# Engineering a minibinder against a Phycicoccus hemerythrin domain

The target was a hemerythrin domain-containing protein from an unclassified Phycicoccus. Its site was a largely helical surface, with nonpolar side chains flanked by charged ones.

Target sequence: MQADVDPEAVAFAREVGRQHRRLQRLMQEVLRAGDGLWEGAWQQLRAYLAAHEAAERLVMHPMFRARDRDDVSVIDRVAEEEDIARAMTTLEGVPRADGWFRAPMLALCELVTAHSHREEHDELAGFLHRITEDDAVELLEVLLLVERVAGTLVEQWPDHAFAALLDLAEDELDRLLLASRGRGPRTP

Starting 67-residue binder: MTQAERVKAKLEKARKELVARGGSPENLQKVKYFNRHAFLIEILEERFGADNETALEAMEALIEAAK

Backbone model:
Amino acid sequence: MQADVDPEAVAFAREVGRQHRRLQRLMQEVLRAGDGLWEGAWQQLRAYLAAHEAAERLVMHPMFRARDRDDVSVIDRVAEEEDIARAMTTLEGVPRADGWFRAPMLALCELVTAHSHREEHDELAGFLHRITEDDAVELLEVLLLVERVAGTLVEQWPDHAFAALLDLAEDELDRLLLASRGRGPRTP
Amino acid sequence: MTQAERVKAKLEKARKELVARGGSPENLQKVKYFNRHAFLIEILEERFGADNETALEAMEALIEAAK
């Protein structure tokens, strides 16, 4: 029973899970892609991961920390994100033709999968009982922009370094949130 | 000897053979890639244990790439 959890908090949690499942599919597409499709799959993964992690850094982590000052799990999540960024950096410029890409790609998959699992199962469930309806609306608004931000990154900056994509994604999130001015859904 | 210990021994042998091929610019770049990838695999082992299946598969892929 999800006692005392607002519908908006449930929607936020479901969107987190949906984005993690999309990351899984994007990583599998990169691993399975033939030569003609690989670059597009790679660009989609990098952009979506950057947009997703930018949203986590911009709103989710600060809010999680603010609601439970004795819970150090955010520190572990940030450290996991740093390892993910290191894996992405390792993949940059690595030639695929000689088989060098697969090993670090497998490492990226494992790091992202475990990080996603810990967010959903170790962190999120307890957090949902501590946030307000307004918190959940804010979190969901940011997450719902991830897909649009990823599209902009692919269109405008498909080959930038991952660290730059993270910065650009945060800038785009800020721009879109300012433009929307809180037009997201409210309780009926 | 565990499977992880056997694969790590193969990985170290692959590194030494790669280094022994000499100092051409092309081969030095391969050594650089090898070392960066091996370091990332160490991160996997620290987070998930020496028997992590993904780390083992990644090591096998790196061994093959170095041939």

All structures and binding effects described here were computed rather than measured.

Binder helices 2 and 3 lay against the site, with several side chains gathered around target Trp100. Below, residues numbered 79 or higher belong to the target, and all others to the binder.

## Mutant 1

The variant carrying p.Ile43Met, p.Glu57Asp and p.Ala65Leu was predicted to bind worse than the starting design, which remained the parent sequence. Ile43 had touched target Asp83, Glu57 had formed a salt bridge with Arg102, and Ala65 had rested against Trp100. No reliable complex emerged, and no single replacement could be blamed.

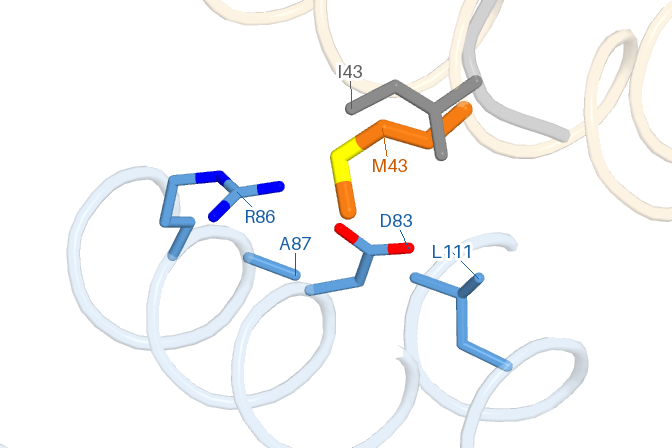
Replacement p.Ile43Met, with the old side chain gray, the new one orange, and target Asp83, Arg86, Ala87 and Leu111 blue. These views use one predicted model apiece and draw its polar contacts as dashes; the description keeps to bonds found in a majority of the models.

## Mutant 2

The predicted affinity with p.Leu44Ser fell far below that of the parent sequence. Leu44, in helix 2, had covered target Ala107, Glu110 and Leu111. Small, polar serine probably left this patch unfilled, although the mutant's placement was uncertain.

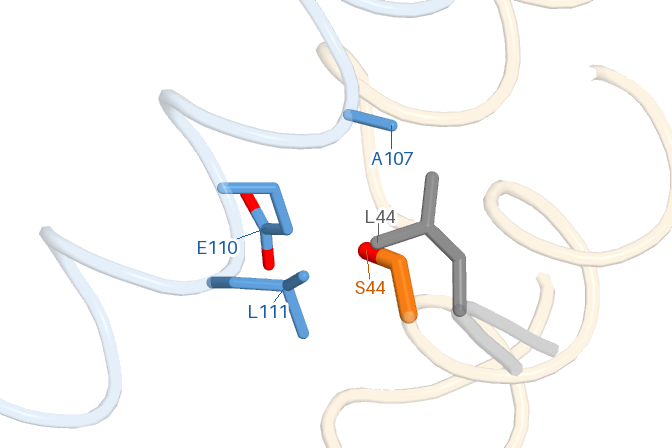
Replacement p.Leu44Ser beside target Ala107, Glu110 and Leu111.

## Mutant 3

Modelling indicated that p.Arg36Gln, p.His37Gln and p.Ala58Thr weakened the interface. Arg36 had hydrogen-bonded to the target backbone at Thr89 and Thr90, and His37 at Trp100, while Ala58 had fitted against Ala103 and Leu106. Branched threonine may have crowded that fit, but no dependable structure was available to show it.

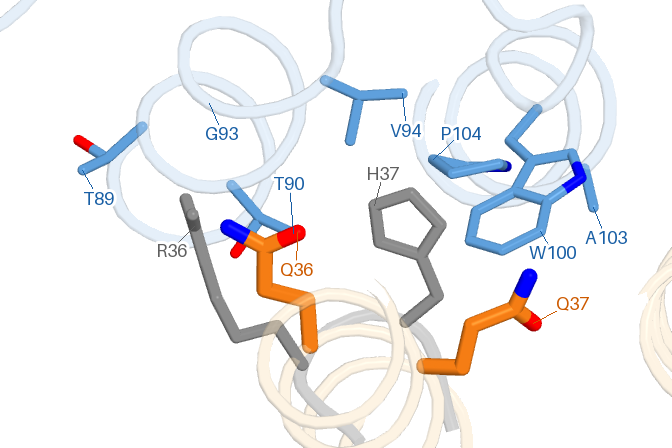
Replacements p.His37Gln and p.Arg36Gln near target Thr89, Thr90 and Trp100.

## Mutant 4

The p.Ala65Phe variant was expected to bind far worse. Ala65, near the end of helix 3, had set its methyl group against target Trp100. A phenyl ring probably needed more room than was available, and the binder found no convincing position.

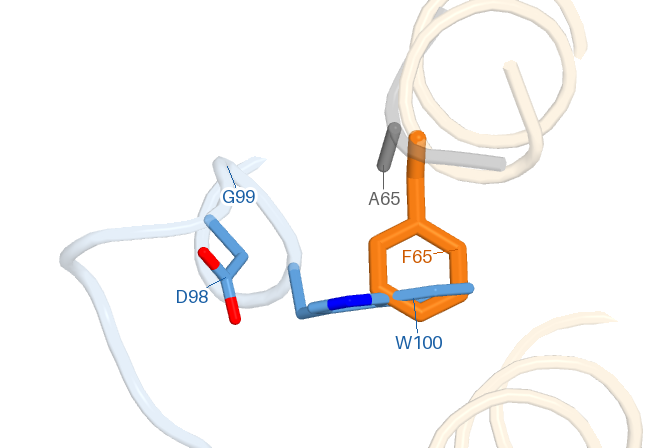
Replacement p.Ala65Phe laid onto the earlier design's pose, with target Asp98, Gly99 and Trp100.

## Mutant 5

The computed affinity conferred by p.Tyr33Trp and p.Arg36Gln far exceeded that of the parent sequence, and both were carried forward. In helix 2, Trp33 kept tyrosine's hydrogen bond to the target Gly93 backbone and its contacts with Val94, Pro95 and Trp100. Gln36 gave up arginine's backbone bonds and only grazed Thr90, while Leu40 gained contact with Arg86. The broader indole ring may have covered the nonpolar patch better, but the two contributions were not separated.

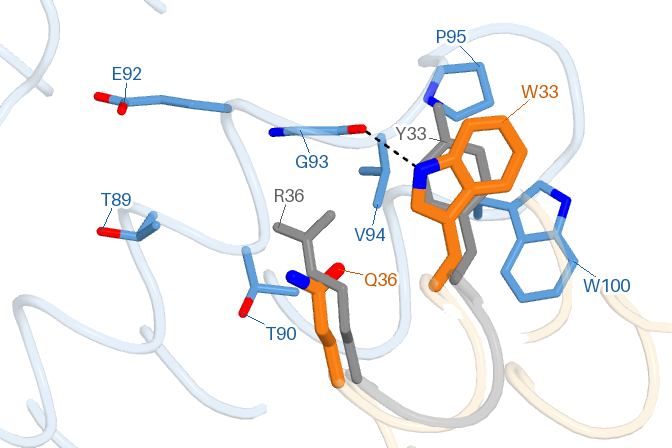
Replacements p.Tyr33Trp and p.Arg36Gln with target Thr90, Gly93, Val94, Pro95 and Trp100.

## Mutant 6

In the model, p.Ala61Leu strengthened the interface, and it joined the parent sequence. This helix 3 position touched target Arg102 and Ala103 both before and after, so leucine presumably buried more surface against the same partners.

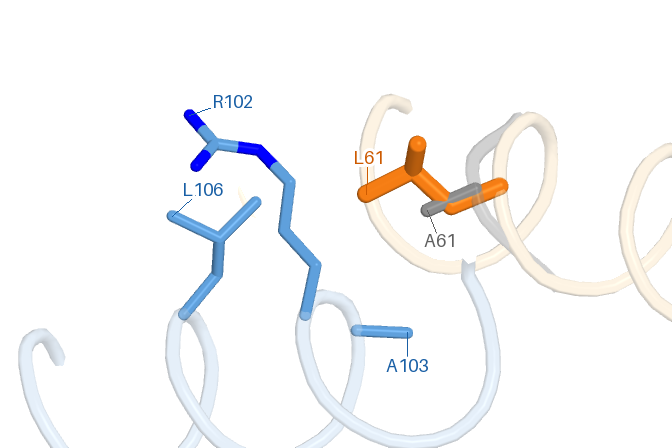
Replacement p.Ala61Leu beside target Arg102, Ala103 and Leu106.

## Mutant 7

The variant combining p.Pro25Glu, p.His37Thr and p.Leu61Ala was predicted to bind better and became the parent sequence. Thr37 settled against target Ala103 and Pro104, giving up histidine's contacts with Val94 and Trp100. Position 25 made no lasting target contact, and the restored Ala61 kept the same partners. Glu57 regained its salt bridge to Arg102 and Ala58 its contact with Leu106, while Arg47 lost a hydrogen bond to the Ala79 backbone. Helix 3 may have seated better, but this did not establish alanine as preferable at position 61.

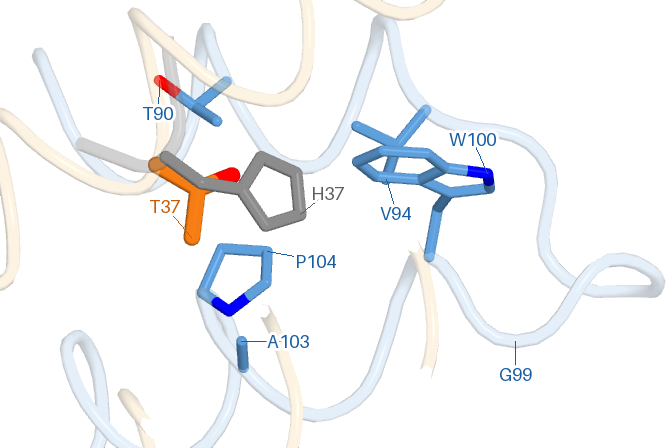
Replacement p.His37Thr among target Val94, Trp100, Ala103 and Pro104.

## Mutant 8

The predicted affinity with p.Thr37Asn and p.Leu40Gln roughly equalled that of the parent sequence, which was retained. Asn37 hydrogen-bonded to the target Trp100 backbone, and Gln40 to Thr90 and the Arg86 backbone. However, Leu44, Ala58 and Ala61 lost some packing, and Arg47 approached the like-charged Arg118. The new bonds may only have offset these changes and the cost of stripping water from polar groups.

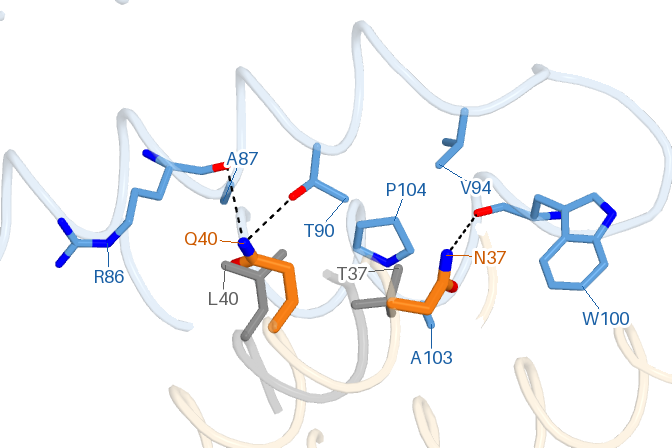
Replacements p.Leu40Gln and p.Thr37Asn with target Arg86, Thr90, Trp100 and Pro104.

## Mutant 9

Modelling suggested that p.Thr37Ile, p.Leu44Ile and p.Arg47His greatly weakened the interface. Along helix 2, the original residues had met target Ala103 and Pro104, the patch around Leu111, and Glu80 and Asp83, respectively. Isoleucine branches nearer the backbone than leucine and may have fitted position 44 poorly, but without a credible complex the cause remained open.

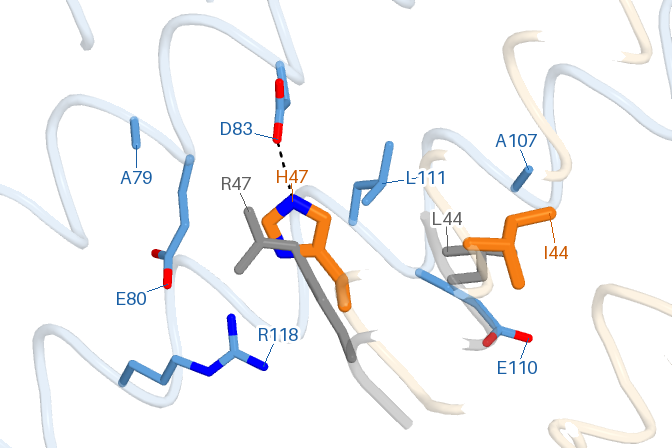
Replacements p.Arg47His and p.Leu44Ile near target Glu80, Asp83, Ala107 and Leu111.

## Mutant 10

The variant with p.Ile43Leu, p.Glu57Trp and p.Ala58Leu was computed to bind far worse. Leu43 still touched target Asp83, but Trp57 lost the Arg102 salt bridge, and both new helix 3 residues met Ala103 without reaching Leu106. Thr37, Leu40 and Ala61 also lost contacts, suggesting that the added bulk displaced the binder.

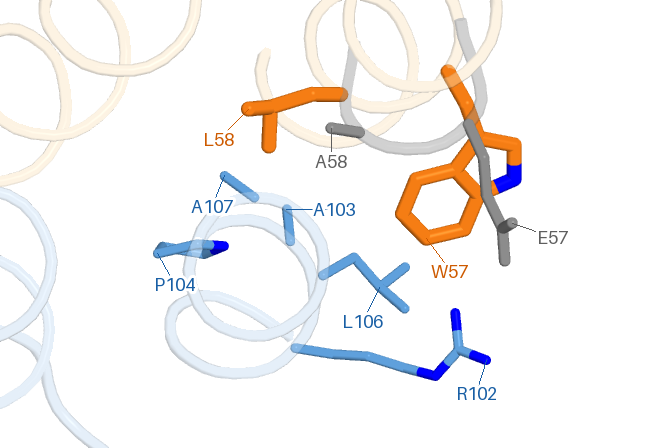
Replacements p.Ala58Leu and p.Glu57Trp with target Arg102, Ala103, Pro104 and Leu106.

## Mutant 11

The expected affinity with p.Leu40Met, p.Arg47Lys and p.Ala65Glu trailed far behind that of the parent sequence. Leu40 had contacted target Arg86, Ala87, Thr90 and Pro104, and Arg47 had paired with Asp83. The least conservative replacement introduced a charge where Ala65 had met Gly99 and Trp100. That was a plausible liability, though the mutant could not be placed reliably.

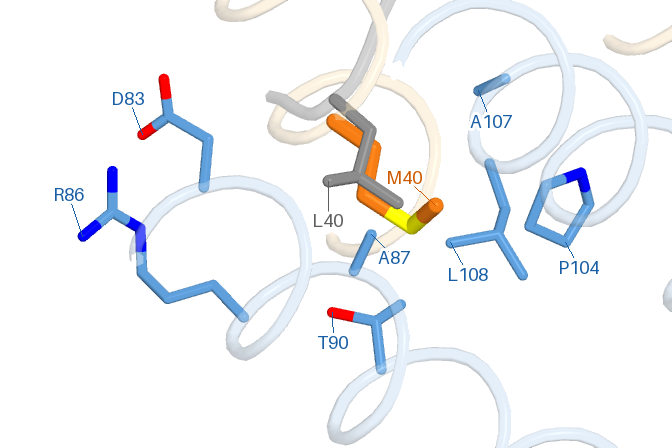
Replacement p.Leu40Met among target Arg86, Ala87, Thr90 and Pro104.

## Mutant 12

According to the model, p.Ile43Leu, p.Glu57Met and p.Ala58Tyr sharply weakened the interface. Leu43 added contact with target Leu111, but Met57 lost the salt bridge, and Tyr58 met Ala107 in place of Ala103 and Leu106. As in mutant 10, Leu40 parted from Arg86 and Ala61 from Arg102, again suggesting crowding at position 58.

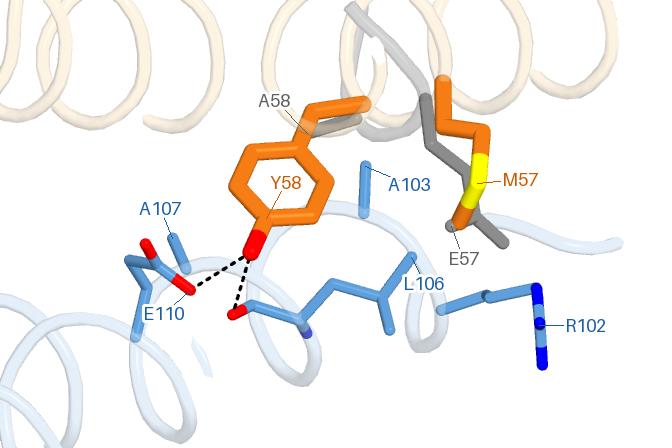
Replacements p.Ala58Tyr and p.Glu57Met beside target Arg102, Ala103, Leu106 and Ala107.

## Mutant 13

The variant bearing p.Ala4Lys, p.Glu45Phe and p.Thr54Ile was predicted to bind better, and all three replacements were kept. In helix 3, Ile54 lost threonine's hydrogen bond to target Glu110 but still lay against Leu106 and Glu110. A larger nonpolar group may have suited that surface. Positions 4 and 45 made no persistent target contact, although indirect contributions remained possible.

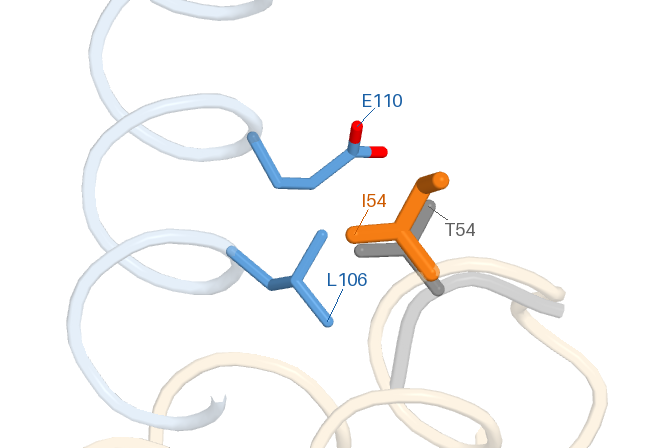
Replacement p.Thr54Ile beside target Leu106 and Glu110.

## Mutant 14

The modelled affinity conferred by p.Leu18Phe trailed that of the parent sequence. Leu18, in helix 1, had only brushed target Trp100, whereas Phe18 made fuller contact. The contacts therefore did not explain the loss.

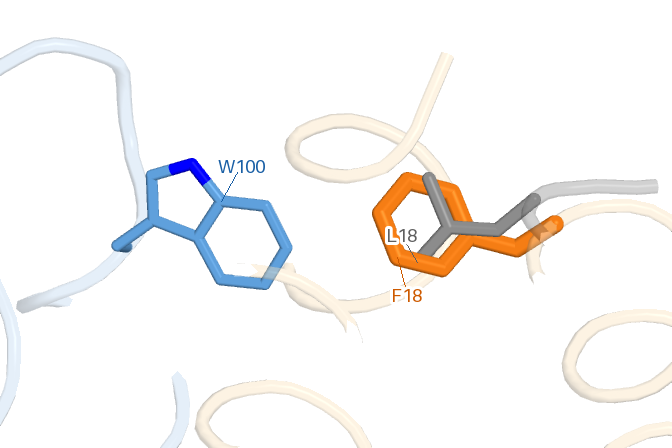
Replacement p.Leu18Phe near target Trp100.

## Mutant 15

Modelling indicated that p.Arg47Thr, p.Asn52Asp and p.Glu57Met left the interface about as strong, and the parent sequence was retained. The salt bridges to target Asp83 and Arg102 disappeared, and loop residue 52 exchanged its hydrogen bond to Glu110 for a close approach of like charges. These polar contacts apparently contributed little overall, perhaps because water competed for them. Tolerance of Met57 here also cast further suspicion on Tyr58 in mutant 12.

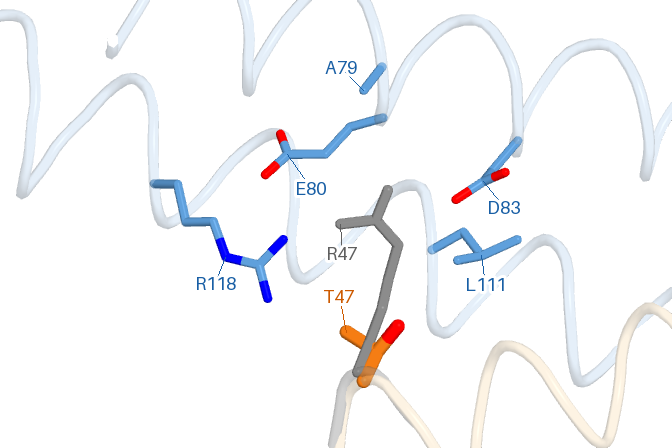
Replacement p.Arg47Thr with target Glu80, Asp83 and Arg118.

## Mutant 16

The variant with p.Lys30Glu, p.Leu44His and p.Arg47Asn was expected to bind worse. Glu30 still touched target Trp100, and Asn47 traded the Asp83 salt bridge for a backbone hydrogen bond to Arg118. His44 kept Glu110 but lost Ala107 and Leu111, while Leu40 and Ala58 also shed contacts. Lost nonpolar packing probably outweighed the new contacts made by Phe48 and Leu62.

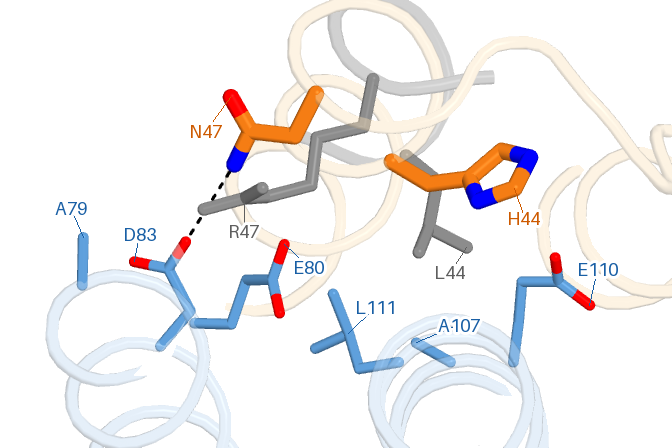
Replacements p.Leu44His and p.Arg47Asn near target Asp83, Ala107, Glu110 and Leu111.

## Mutant 17

The predicted affinity with p.Leu44His, p.Arg47Ala and p.Ala65Leu fell far short of that of the parent sequence. His44 again touched only target Glu110, and Ala47 could not pair with Asp83. Leu65 stayed against Gly99 and Trp100, but Leu40 lost Pro104 and Ala107, and Ala58 lost Ala103. Extra bulk at position 65 may have compounded the poorer fit at position 44.

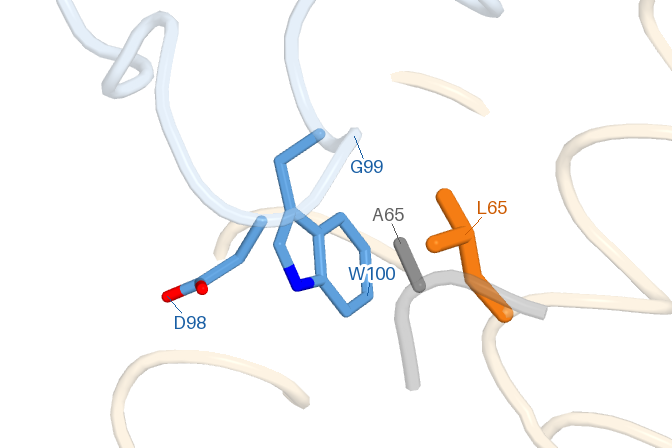
Replacement p.Ala65Leu beside target Asp98, Gly99 and Trp100.

## What the predictions favored

Mutant 13 was the best design, predicted to bind far better than the start through a confidently modelled interface. It carried p.Ala4Lys, p.Pro25Glu, p.Tyr33Trp, p.Arg36Gln, p.His37Thr, p.Glu45Phe and p.Thr54Ile.

Final sequence: MTQKERVKAKLEKARKELVARGGSEENLQKVKWFNQTAFLIEILFERFGADNEIALEAMEALIEAAK

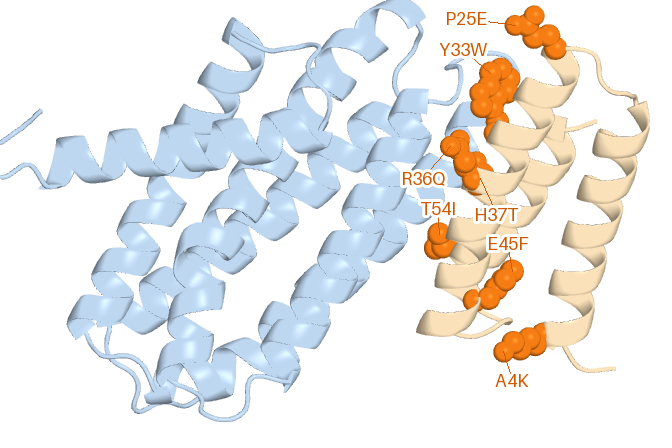
The final complex, with the target pale blue, the binder pale orange and side chains differing from the start as orange spheres.

The predictions favored closely fitted, largely nonpolar packing. On helix 2, this meant a broad aromatic at position 33 against target Val94, Pro95 and Trp100, a compact residue at 37 against Pro104, and leucine at 44 over Ala107 and Leu111. Position 40 accepted leucine or, alongside Asn37, glutamine. On helix 3, the favored designs placed isoleucine at 54 against Leu106, alanine or leucine at 61, and alanine at 58 and 65. The preferences at 33, 37, 54 and 58 rested on combined replacements and were less certain.

The predictions argued against bulk at positions 58 and 65, small or polar residues at 44, and phenylalanine at 18. Preserving the fit appeared to matter more than preserving the salt bridges from positions 47 and 57.